The target is a TfoX N-terminal domain-containing protein, possibly a single domain of it, and the binder is an antibody Fv.

Target sequence: MDVTNSNADAINTYNELAQELAATNDDVTLGKMFGMPCINVNRKAFAGLFQDDMVFKLTGDAHAQALQLEGARLFDPSNMGRPMKEWVQVPFAHAASWAGMAAHALAYVGKR

Starting design: VH: EVTLKESGPALVKPTQTLTLTCTFSGFSLSTDGIGVGWIRQPPGKALEWLANIYSNDDKDYNPSLKNRLTISKDTSKNQVVLTMTNMDPVDTATYYCARIVTTRFDVWGQGTMVTVSS VL: DIQMTQSPSSLSASVGDRVTITCLASEDNPIAFAWYQQKPGKAPKLLIYAADALQSGVPSRFSGSGSGTDYTLTISSLQPEDFATYYCQQASNNQVTFGGGTKVEIK

Predicted starting complex, target first:
Amino acid sequence: MDVTNSNADAINTYNELAQELAATNDDVTLGKMFGMPCINVNRKAFAGLFQDDMVFKLTGDAHAQALQLEGARLFDPSNMGRPMKEWVQVPFAHAASWAGMAAHALAYVGKR
Amino acid sequence: EVTLKESGPALVKPTQTLTLTCTFSGFSLSTDGIGVGWIRQPPGKALEWLANIYSNDDKDYNPSLKNRLTISKDTSKNQVVLTMTNMDPVDTATYYCARIVTTRFDVWGQGTMVTVSS
Amino acid sequence: DIQMTQSPSSLSASVGDRVTITCLASEDNPIAFAWYQQKPGKAPKLLIYAADALQSGVPSRFSGSGSGTDYTLTISSLQPEDFATYYCQQASNNQVTFGGGTKVEIK
Repeated sequence: MDVTNSNADAINTYNELAQELAATNDDVTLGKMFGMPCINVNRKAFAGLFQDDMVFKLTGDAHAQALQLEGARLFDPSNMGRPMKEWVQVPFAHAASWAGMAAHALAYVGKR
Repeated sequence: EVTLKESGPALVKPTQTLTLTCTFSGFSLSTDGIGVGWIRQPPGKALEWLANIYSNDDKDYNPSLKNRLTISKDTSKNQVVLTMTNMDPVDTATYYCARIVTTRFDVWGQGTMVTVSS
Repeated sequence: DIQMTQSPSSLSASVGDRVTITCLASEDNPIAFAWYQQKPGKAPKLLIYAADALQSGVPSRFSGSGSGTDYTLTISSLQPEDFATYYCQQASNNQVTFGGGTKVEIK
């Protein structure tokens, strides 16, 4: 990976995934929370872009599998050891897994 | 130390345009994930969000006030400016600017009271 | 549009009491959910963000929780300096909305 272009690559990869999800799912919309890009189903956020990483709202096996990826961690926007239990931050290094994680998050949050 | 300070007129007549400036120090609007928002509070009433501007120059406006609000920034001066047109006595409030760090307003200015009256 | 129902609008309590304040949000979006404290004549101060994360410098007697659309601020043992008005806030769909506030008064 070209380190000098990693932010642009992360943004482009996120946008392509987000646009495809919105185009193929009637209930999915794109938005922002305090300027942070996010993907919503029925107005509930299930994924977003944080710095160069994606964050996903996950449960069960998908949650556990996401946390096993090297560098993945519970989303801790304060970086103060109080992470959000259902949100997993998945580094751009694992962008090949982002579409699968988004599909699981969509299914989880969409059923609620 | 992060600080923000609001400045502008204390008194505005009905129909006039209010211009408020937020001057801040201890951070830069060139940093990803950083922004500045404006919030007002009429005396004795709840907080009301007005507008946000972010480092990438993206902007969000309260939809009930969108046609009256303009937000802009001057990154080199560490300033954010809010303009609100067609002021009315019901717009009398304390106006705050606050720093946005990704998901919250973490540091607030002291506020400036704006009275709209003949 | 985000709608927030904060309750109660006011409460009276004694030092040492456990105090609970509730917000019902129209959106299930805890990542952009926060609680603020405001004392008379002062700017709001951030207490809790991301529904349950404690802001630096905030005493541990403050805690936040949330599930779906229900969010709660708890003060485990009320202190004299905690008599203030509390506001919840959520961001979603390019908007920010504050709750109506809860005034905590001395009994």

The site spans strands and loops, combining hydrophobic M33, F34, F75 and M84 with positively charged K32, R43, K44, K57 and R82. Initially, both antibody chains surround F34, light CDR-L1 meets the methionines, and acidic side chains form salt bridges to the target.

Binder residues are marked heavy or light, and all others belong to the target. Numbering is sequential along each chain, not by an antibody scheme. All structures and outcomes are computed, not measured, with each effect reflecting how a predicted interface is rated. Each design modifies the baseline, the best design so far, and only beneficial edits carry forward.

## Design 1

Problem: What do heavy Y54S, heavy D58Y and light N94Q do together?

Solution: They are predicted to be deleterious. In the baseline, heavy Y54 lies against F34 and G35, heavy D58 forms a salt bridge with K32, and light N94 hydrogen-bonds to the K32 backbone. The variant cannot be placed reliably, but losing the ring and the charge plausibly contributes.

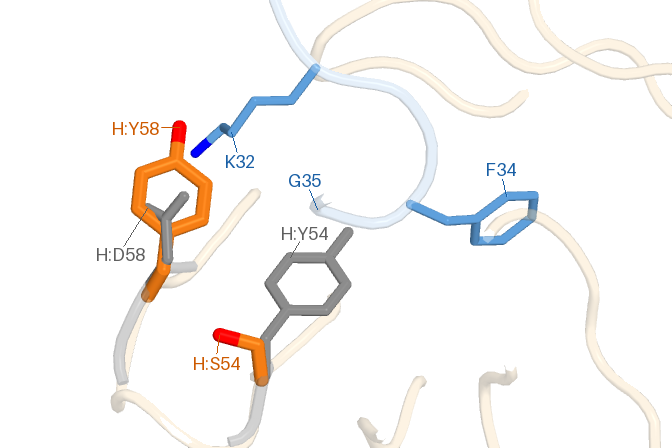
Heavy D58Y and Y54S are overlaid on the baseline pose near K32, F34 and G35, with old side chains gray, new ones orange and target residues blue. Dashes in these pictures mark polar contacts in a single prediction; the discussion ignores those that don't recur across predictions.

## Design 2

Problem: How does light S92A fare?

Solution: The prediction is neutral. The serine only grazes K32, M33 and R43, and alanine still grazes K32, suggesting that the hydroxyl adds little. Some contacts shift elsewhere, and the baseline stays.

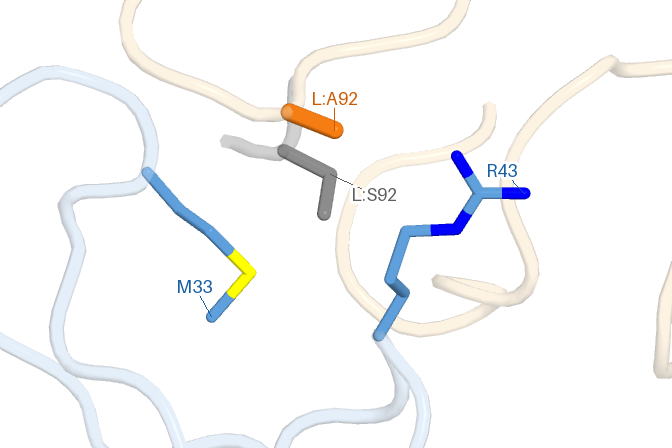
Light S92A is shown with M33 and R43.

## Design 3

Problem: What follows from light P30D?

Solution: This edit is predicted to be beneficial and joins the baseline. Proline rests against M84, whereas aspartate forms a salt bridge with K57 and a hydrogen bond to W87. These polar partners appear to outweigh the like charge of nearby E86.

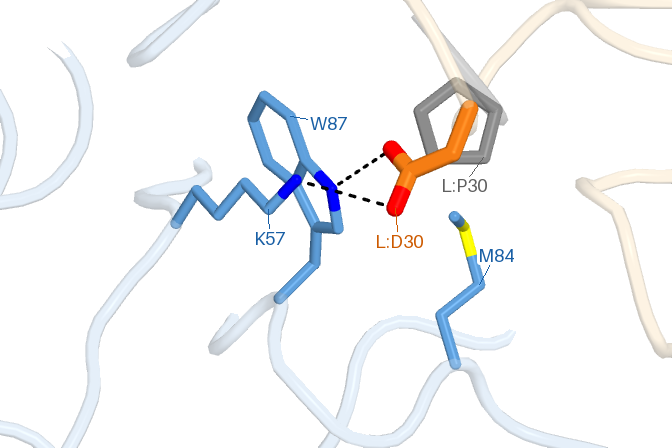
Light P30D appears with K57, M84 and W87.

## Design 4

Problem: What happens with heavy V101D, light D30F and light I31F?

Solution: The combination is predicted to be deleterious. Light F30 touches M84 but gives up the bonds to K57 and W87, a likely cost. Light F31 stays in the hydrophobic patch, exchanging W87 for M36. Heavy position 101 makes no consistent contact in either form.

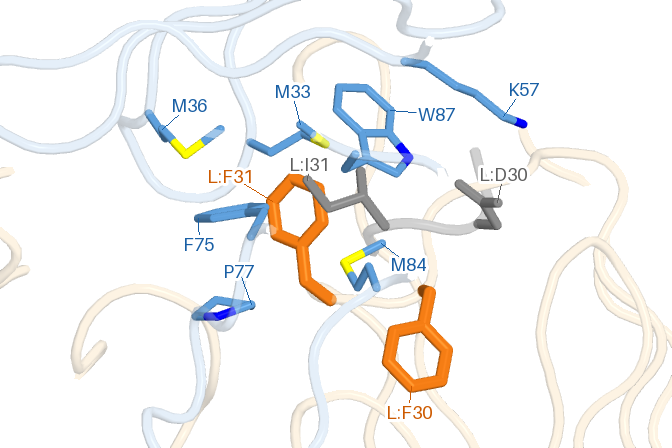
Light I31F and D30F are shown with M33, M36, K57, F75, M84 and W87.

## Design 5

Problem: Do heavy F105Y and light N94Y change the outlook?

Solution: Together they are predicted to be neutral, so neither is kept. Either ring at heavy position 105 meets F34. Light Y94 retains the backbone pairing with K32, and its new packing against G31 and K32 may offset the loss of asparagine's side-chain hydrogen bond.

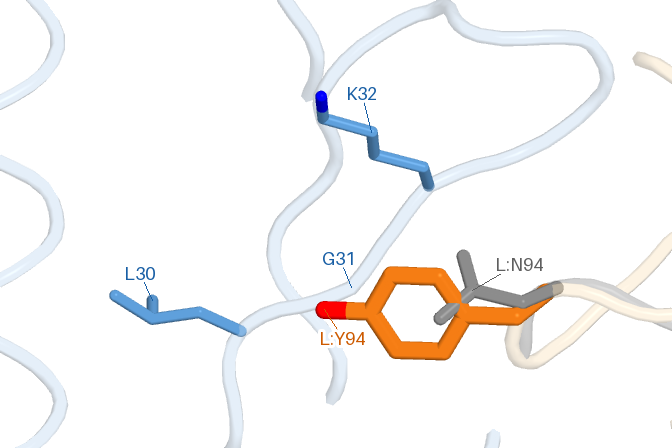
Light N94Y appears beside L30, G31 and K32 of the target.

## Design 6

Problem: What is the effect of light E27D, N29V and A32R?

Solution: A strongly deleterious effect is predicted, with no dependable pose. Beforehand, light E27 touches R43, light N29 touches M33, and light A32 sits against M33 and F34. Arginine may be too bulky and polar for that last spot, though no edit is isolated.

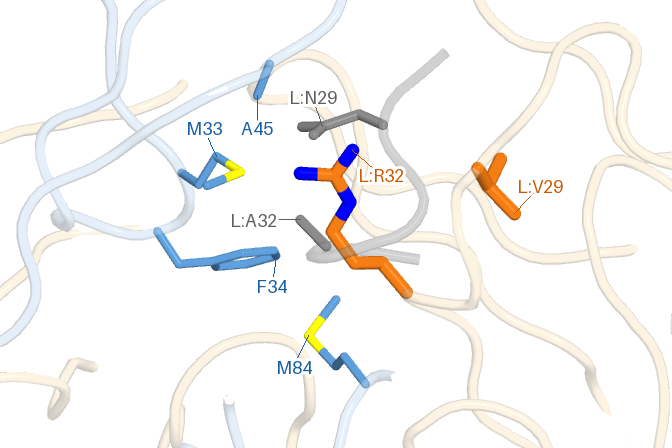
Light A32R and N29V are drawn with M33, F34, A45 and M84.

## Design 7

Problem: How do light I31L, A32G and A53I fare?

Solution: They are predicted to be strongly beneficial, and all carry forward. Light L31 keeps its hold on M33, F75, M84 and W87, light G32 eases away from M33 and F34, and light I53 packs against R82, which alanine only brushed. Light D28 also gains backbone hydrogen bonds with R43 and A45. CDR-L1 may be settling more closely, but the credit belongs to the set.

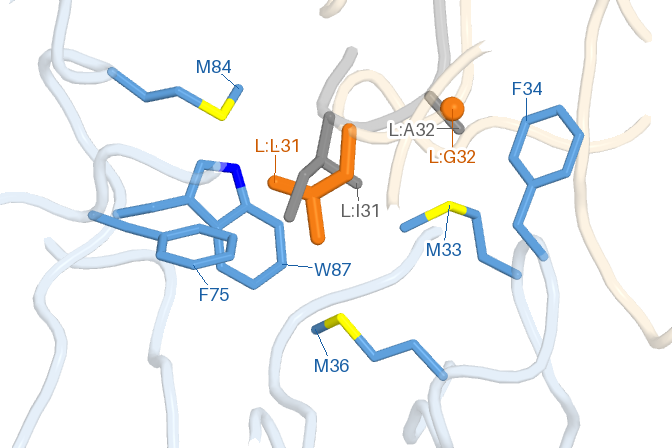
Light I31L and A32G appear with M33, F34, F75, M84 and W87.

## Design 8

Problem: What results from light D30M, A91I and N94Y?

Solution: The set is predicted to be strongly deleterious, and its placement is uncertain. Methionine cannot reproduce the salt bridge from light D30 to K57, and isoleucine may crowd F34 where light A91 fits. Light N94Y, beside K32, belonged to a neutral pair earlier and is a weaker suspect.

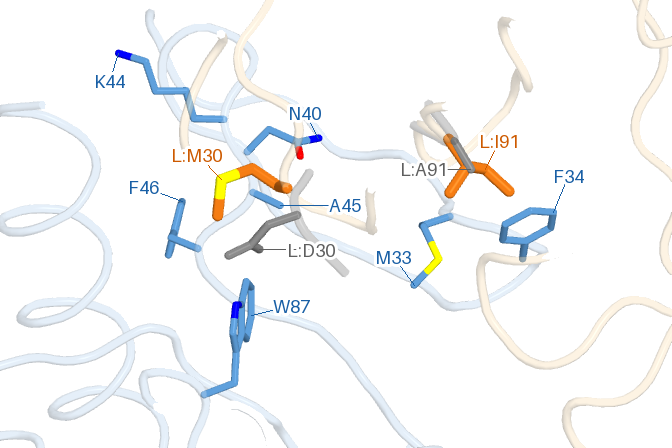
Light D30M and A91I are overlaid on the baseline pose near M33, F34, K44 and W87.

## Design 9

Problem: What do light D28V, N29I and G32E bring?

Solution: The predicted effect is strongly deleterious, and the pose changes. Light V28 contacts K44 and R112 but lacks the backbone pairing with R43 and A45, while light I29 loses M33 and A45. Light E32 finds no stable partner, perhaps because a large charged group fits poorly where glycine skirts M33 and F34.

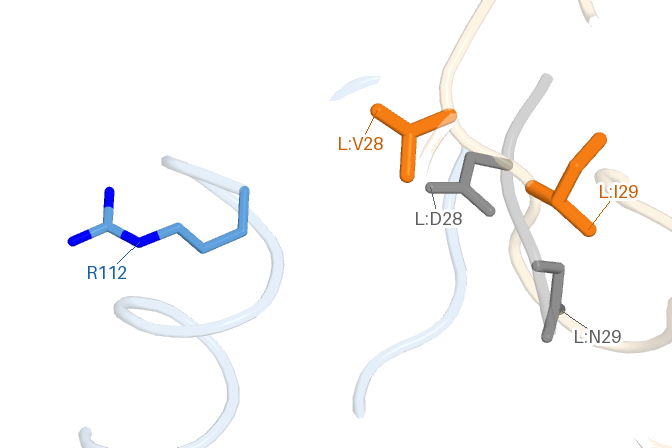
Light D28V and N29I are shown with R112, the old binder overlaid on the new pose.

## Design 10

Problem: How do heavy N52V, heavy D58E and light E27Q compare with the baseline?

Solution: They are predicted to be strongly deleterious. Originally, heavy N52 grazes F34, heavy D58 pairs with K32, and light E27 lies against R43. Altered reach or charge beside those basic residues could matter, but without a trustworthy pose the cause stays open.

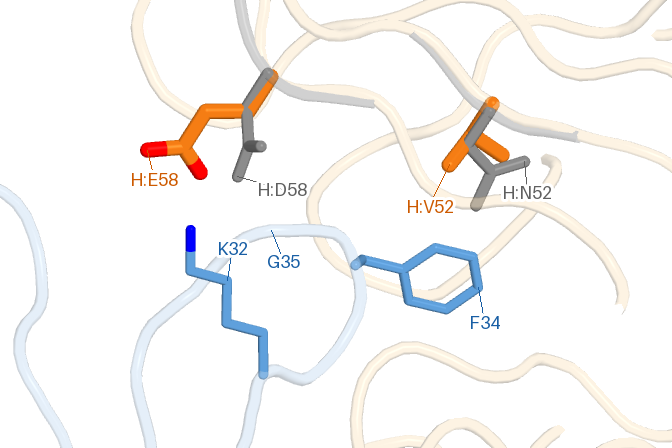
Heavy D58E and N52V are overlaid on the baseline pose near K32, F34 and G35.

## Design 11

Problem: What follows from heavy F105L, light L31V and light N93M?

Solution: This trio is predicted to be strongly deleterious and yields no reliable arrangement. In the baseline, heavy F105 meets F34, light L31 fills the patch around F75, and light N93 pairs with the K32 backbone. The smaller side chains at the first two positions may leave hydrophobic gaps.

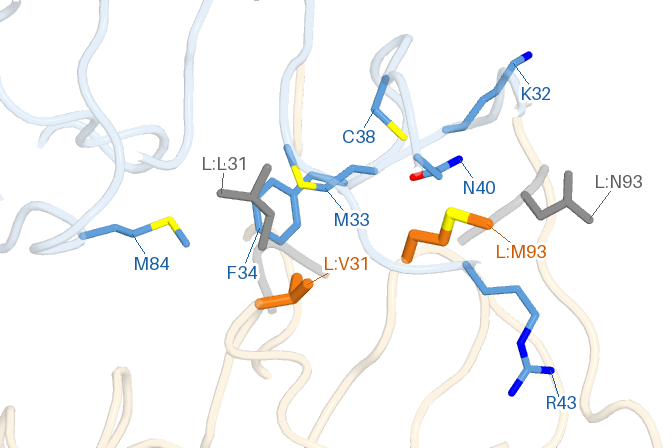
Light L31V and N93M appear with K32, M33, F34, R43 and M84.

## Design 12

Problem: What do heavy Y54F and D58Y do?

Solution: The pair is predicted to be strongly deleterious. Heavy F54 still touches F34 and G35 but lacks the hydroxyl that bonds to the G35 backbone. Heavy Y58 replaces the K32 salt bridge with packing against K32 and G35. Packing apparently cannot substitute for these polar interactions.

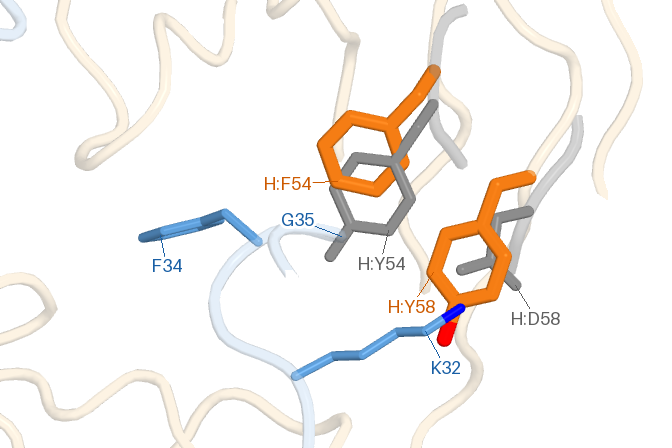
Heavy Y54F and D58Y are drawn with K32, F34 and G35.

## Design 13

Problem: How does heavy R104M fare?

Solution: It is predicted to be strongly deleterious. Arginine only brushes F34 and S78, yet with methionine the binder adopts another pose, where this residue grazes R82. Such slight contacts do not explain the result, though arginine might support the shape of CDR-H3.

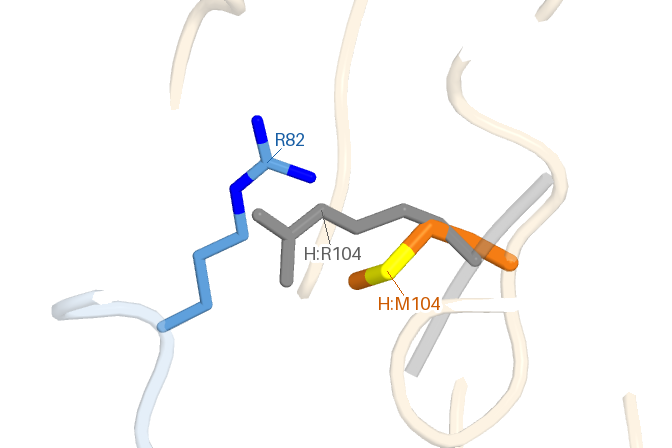
Heavy R104M is shown with R82, the old binder overlaid on the new pose.

## Design 14

Problem: What is the effect of light Q55E?

Solution: The prediction is strongly deleterious. Both side chains scarcely reach R82, so direct contacts offer no explanation. Elsewhere, light N29 loses its packing with M33 and light Y49 its packing with S78, while heavy CDR-H3 gains contact with S78.

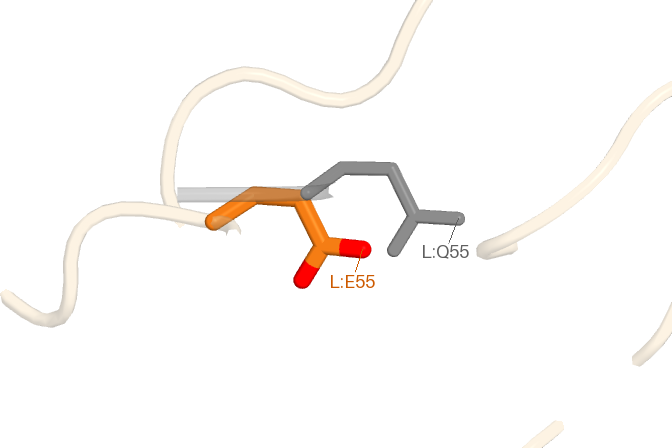
Light Q55E is shown with no target residue close enough to draw.

## Design 15

Problem: What happens with light D30Y?

Solution: A strongly deleterious outcome is predicted, with no convincing placement. Aspartate bonds to K57 and W87, whereas tyrosine is bulky and uncharged. Alongside the proline, phenylalanine and methionine versions, this suggests a preference for a small acid here.

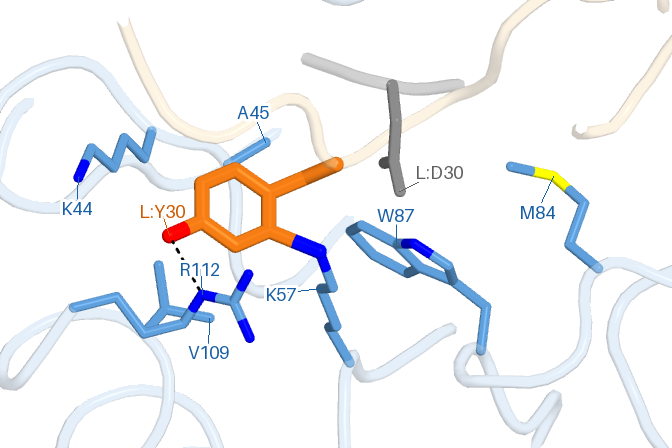
Light D30Y appears with K44, K57, M84, W87 and R112.

## Design 16

Problem: What results from heavy V101Y and T102R?

Solution: They are predicted to be beneficial, and both enter the baseline. Heavy Y101 reaches S78, where valine has no lasting contact, and heavy R102 keeps threonine's packing with F50. Heavy T103 moves from P77 to M33. The longer side chains may cover the surface better, although their contributions are not separated.

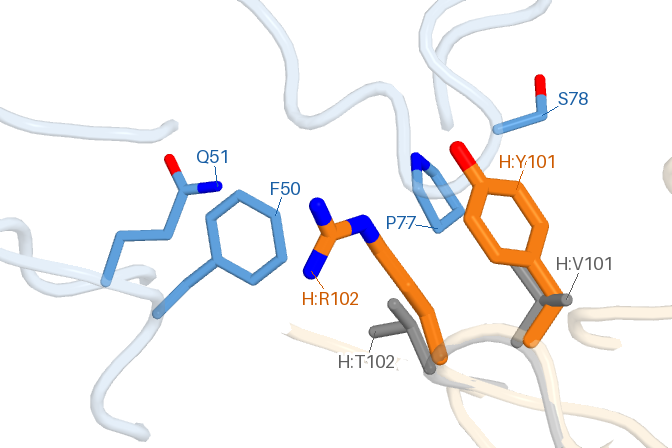
Heavy T102R and V101Y are drawn with F50, Q51, P77 and S78.

## Design 17

Problem: How do heavy G33T, heavy R104G and light N94Y fare?

Solution: Together they are predicted to be strongly deleterious. Heavy T33 gains only a glancing contact with F50, and heavy G104 loses arginine's packing against S78. Light Y94 again trades a hydrogen bond for packing with G31 and K32. Given Design 13, removing the arginine is the likeliest cause.

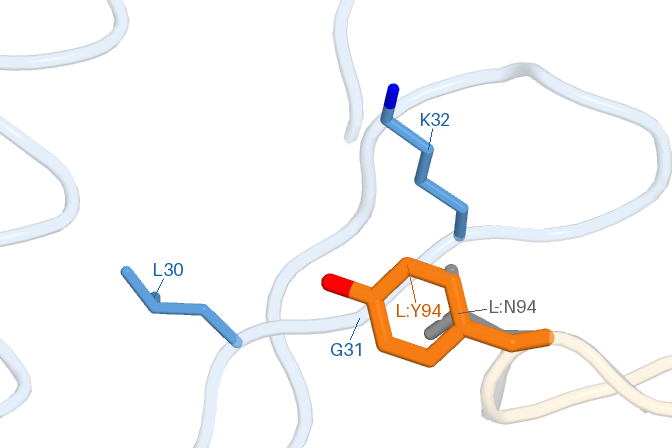
Light N94Y is shown beside L30, G31 and K32 of the target.

## What the target wants

The best design is Design 16, predicted to be far better than the start. It carries light P30D, I31L, A32G and A53I with heavy V101Y and T102R.

Final design: VH: EVTLKESGPALVKPTQTLTLTCTFSGFSLSTDGIGVGWIRQPPGKALEWLANIYSNDDKDYNPSLKNRLTISKDTSKNQVVLTMTNMDPVDTATYYCARIYRTRFDVWGQGTMVTVSS VL: DIQMTQSPSSLSASVGDRVTITCLASEDNDLGFAWYQQKPGKAPKLLIYAADILQSGVPSRFSGSGSGTDYTLTISSLQPEDFATYYCQQASNNQVTFGGGTKVEIK

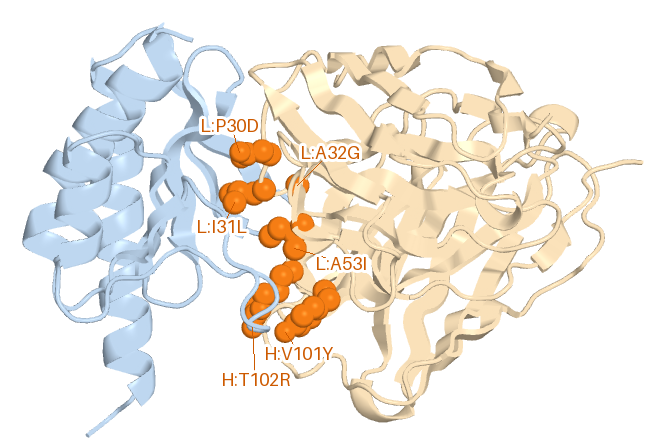
The final complex shows the target in pale blue and the binder in pale orange, with side chains changed from the start as orange spheres.

The predictions favor a hydrophobic center bordered by specific polar contacts. F34 is enclosed by heavy Y54, I100 and F105 and light Q89, A91 and V96. Light L31 supplies an aliphatic side chain to M33, F75, M84 and W87, next to a very small residue at light position 32.

At the border, the clearest preference is for aspartate at light position 30, facing K57 and W87. The favored design also keeps heavy D58 against K32, the heavy Y54 hydroxyl against G35, and backbone pairing through light D28, N93 and N94. Larger side chains at light position 53 and heavy position 101 extend contact along the loop from P77 to R82, though each is supported only in combination.

The predictions argue against tyrosine at light position 30, glutamate at light position 55, and replacing heavy R104. Less directly, combined edits warn against large charged residues at light position 32, smaller side chains at heavy position 105 and light position 31, and exchanging the polar contacts of heavy CDR-H2 for packing alone.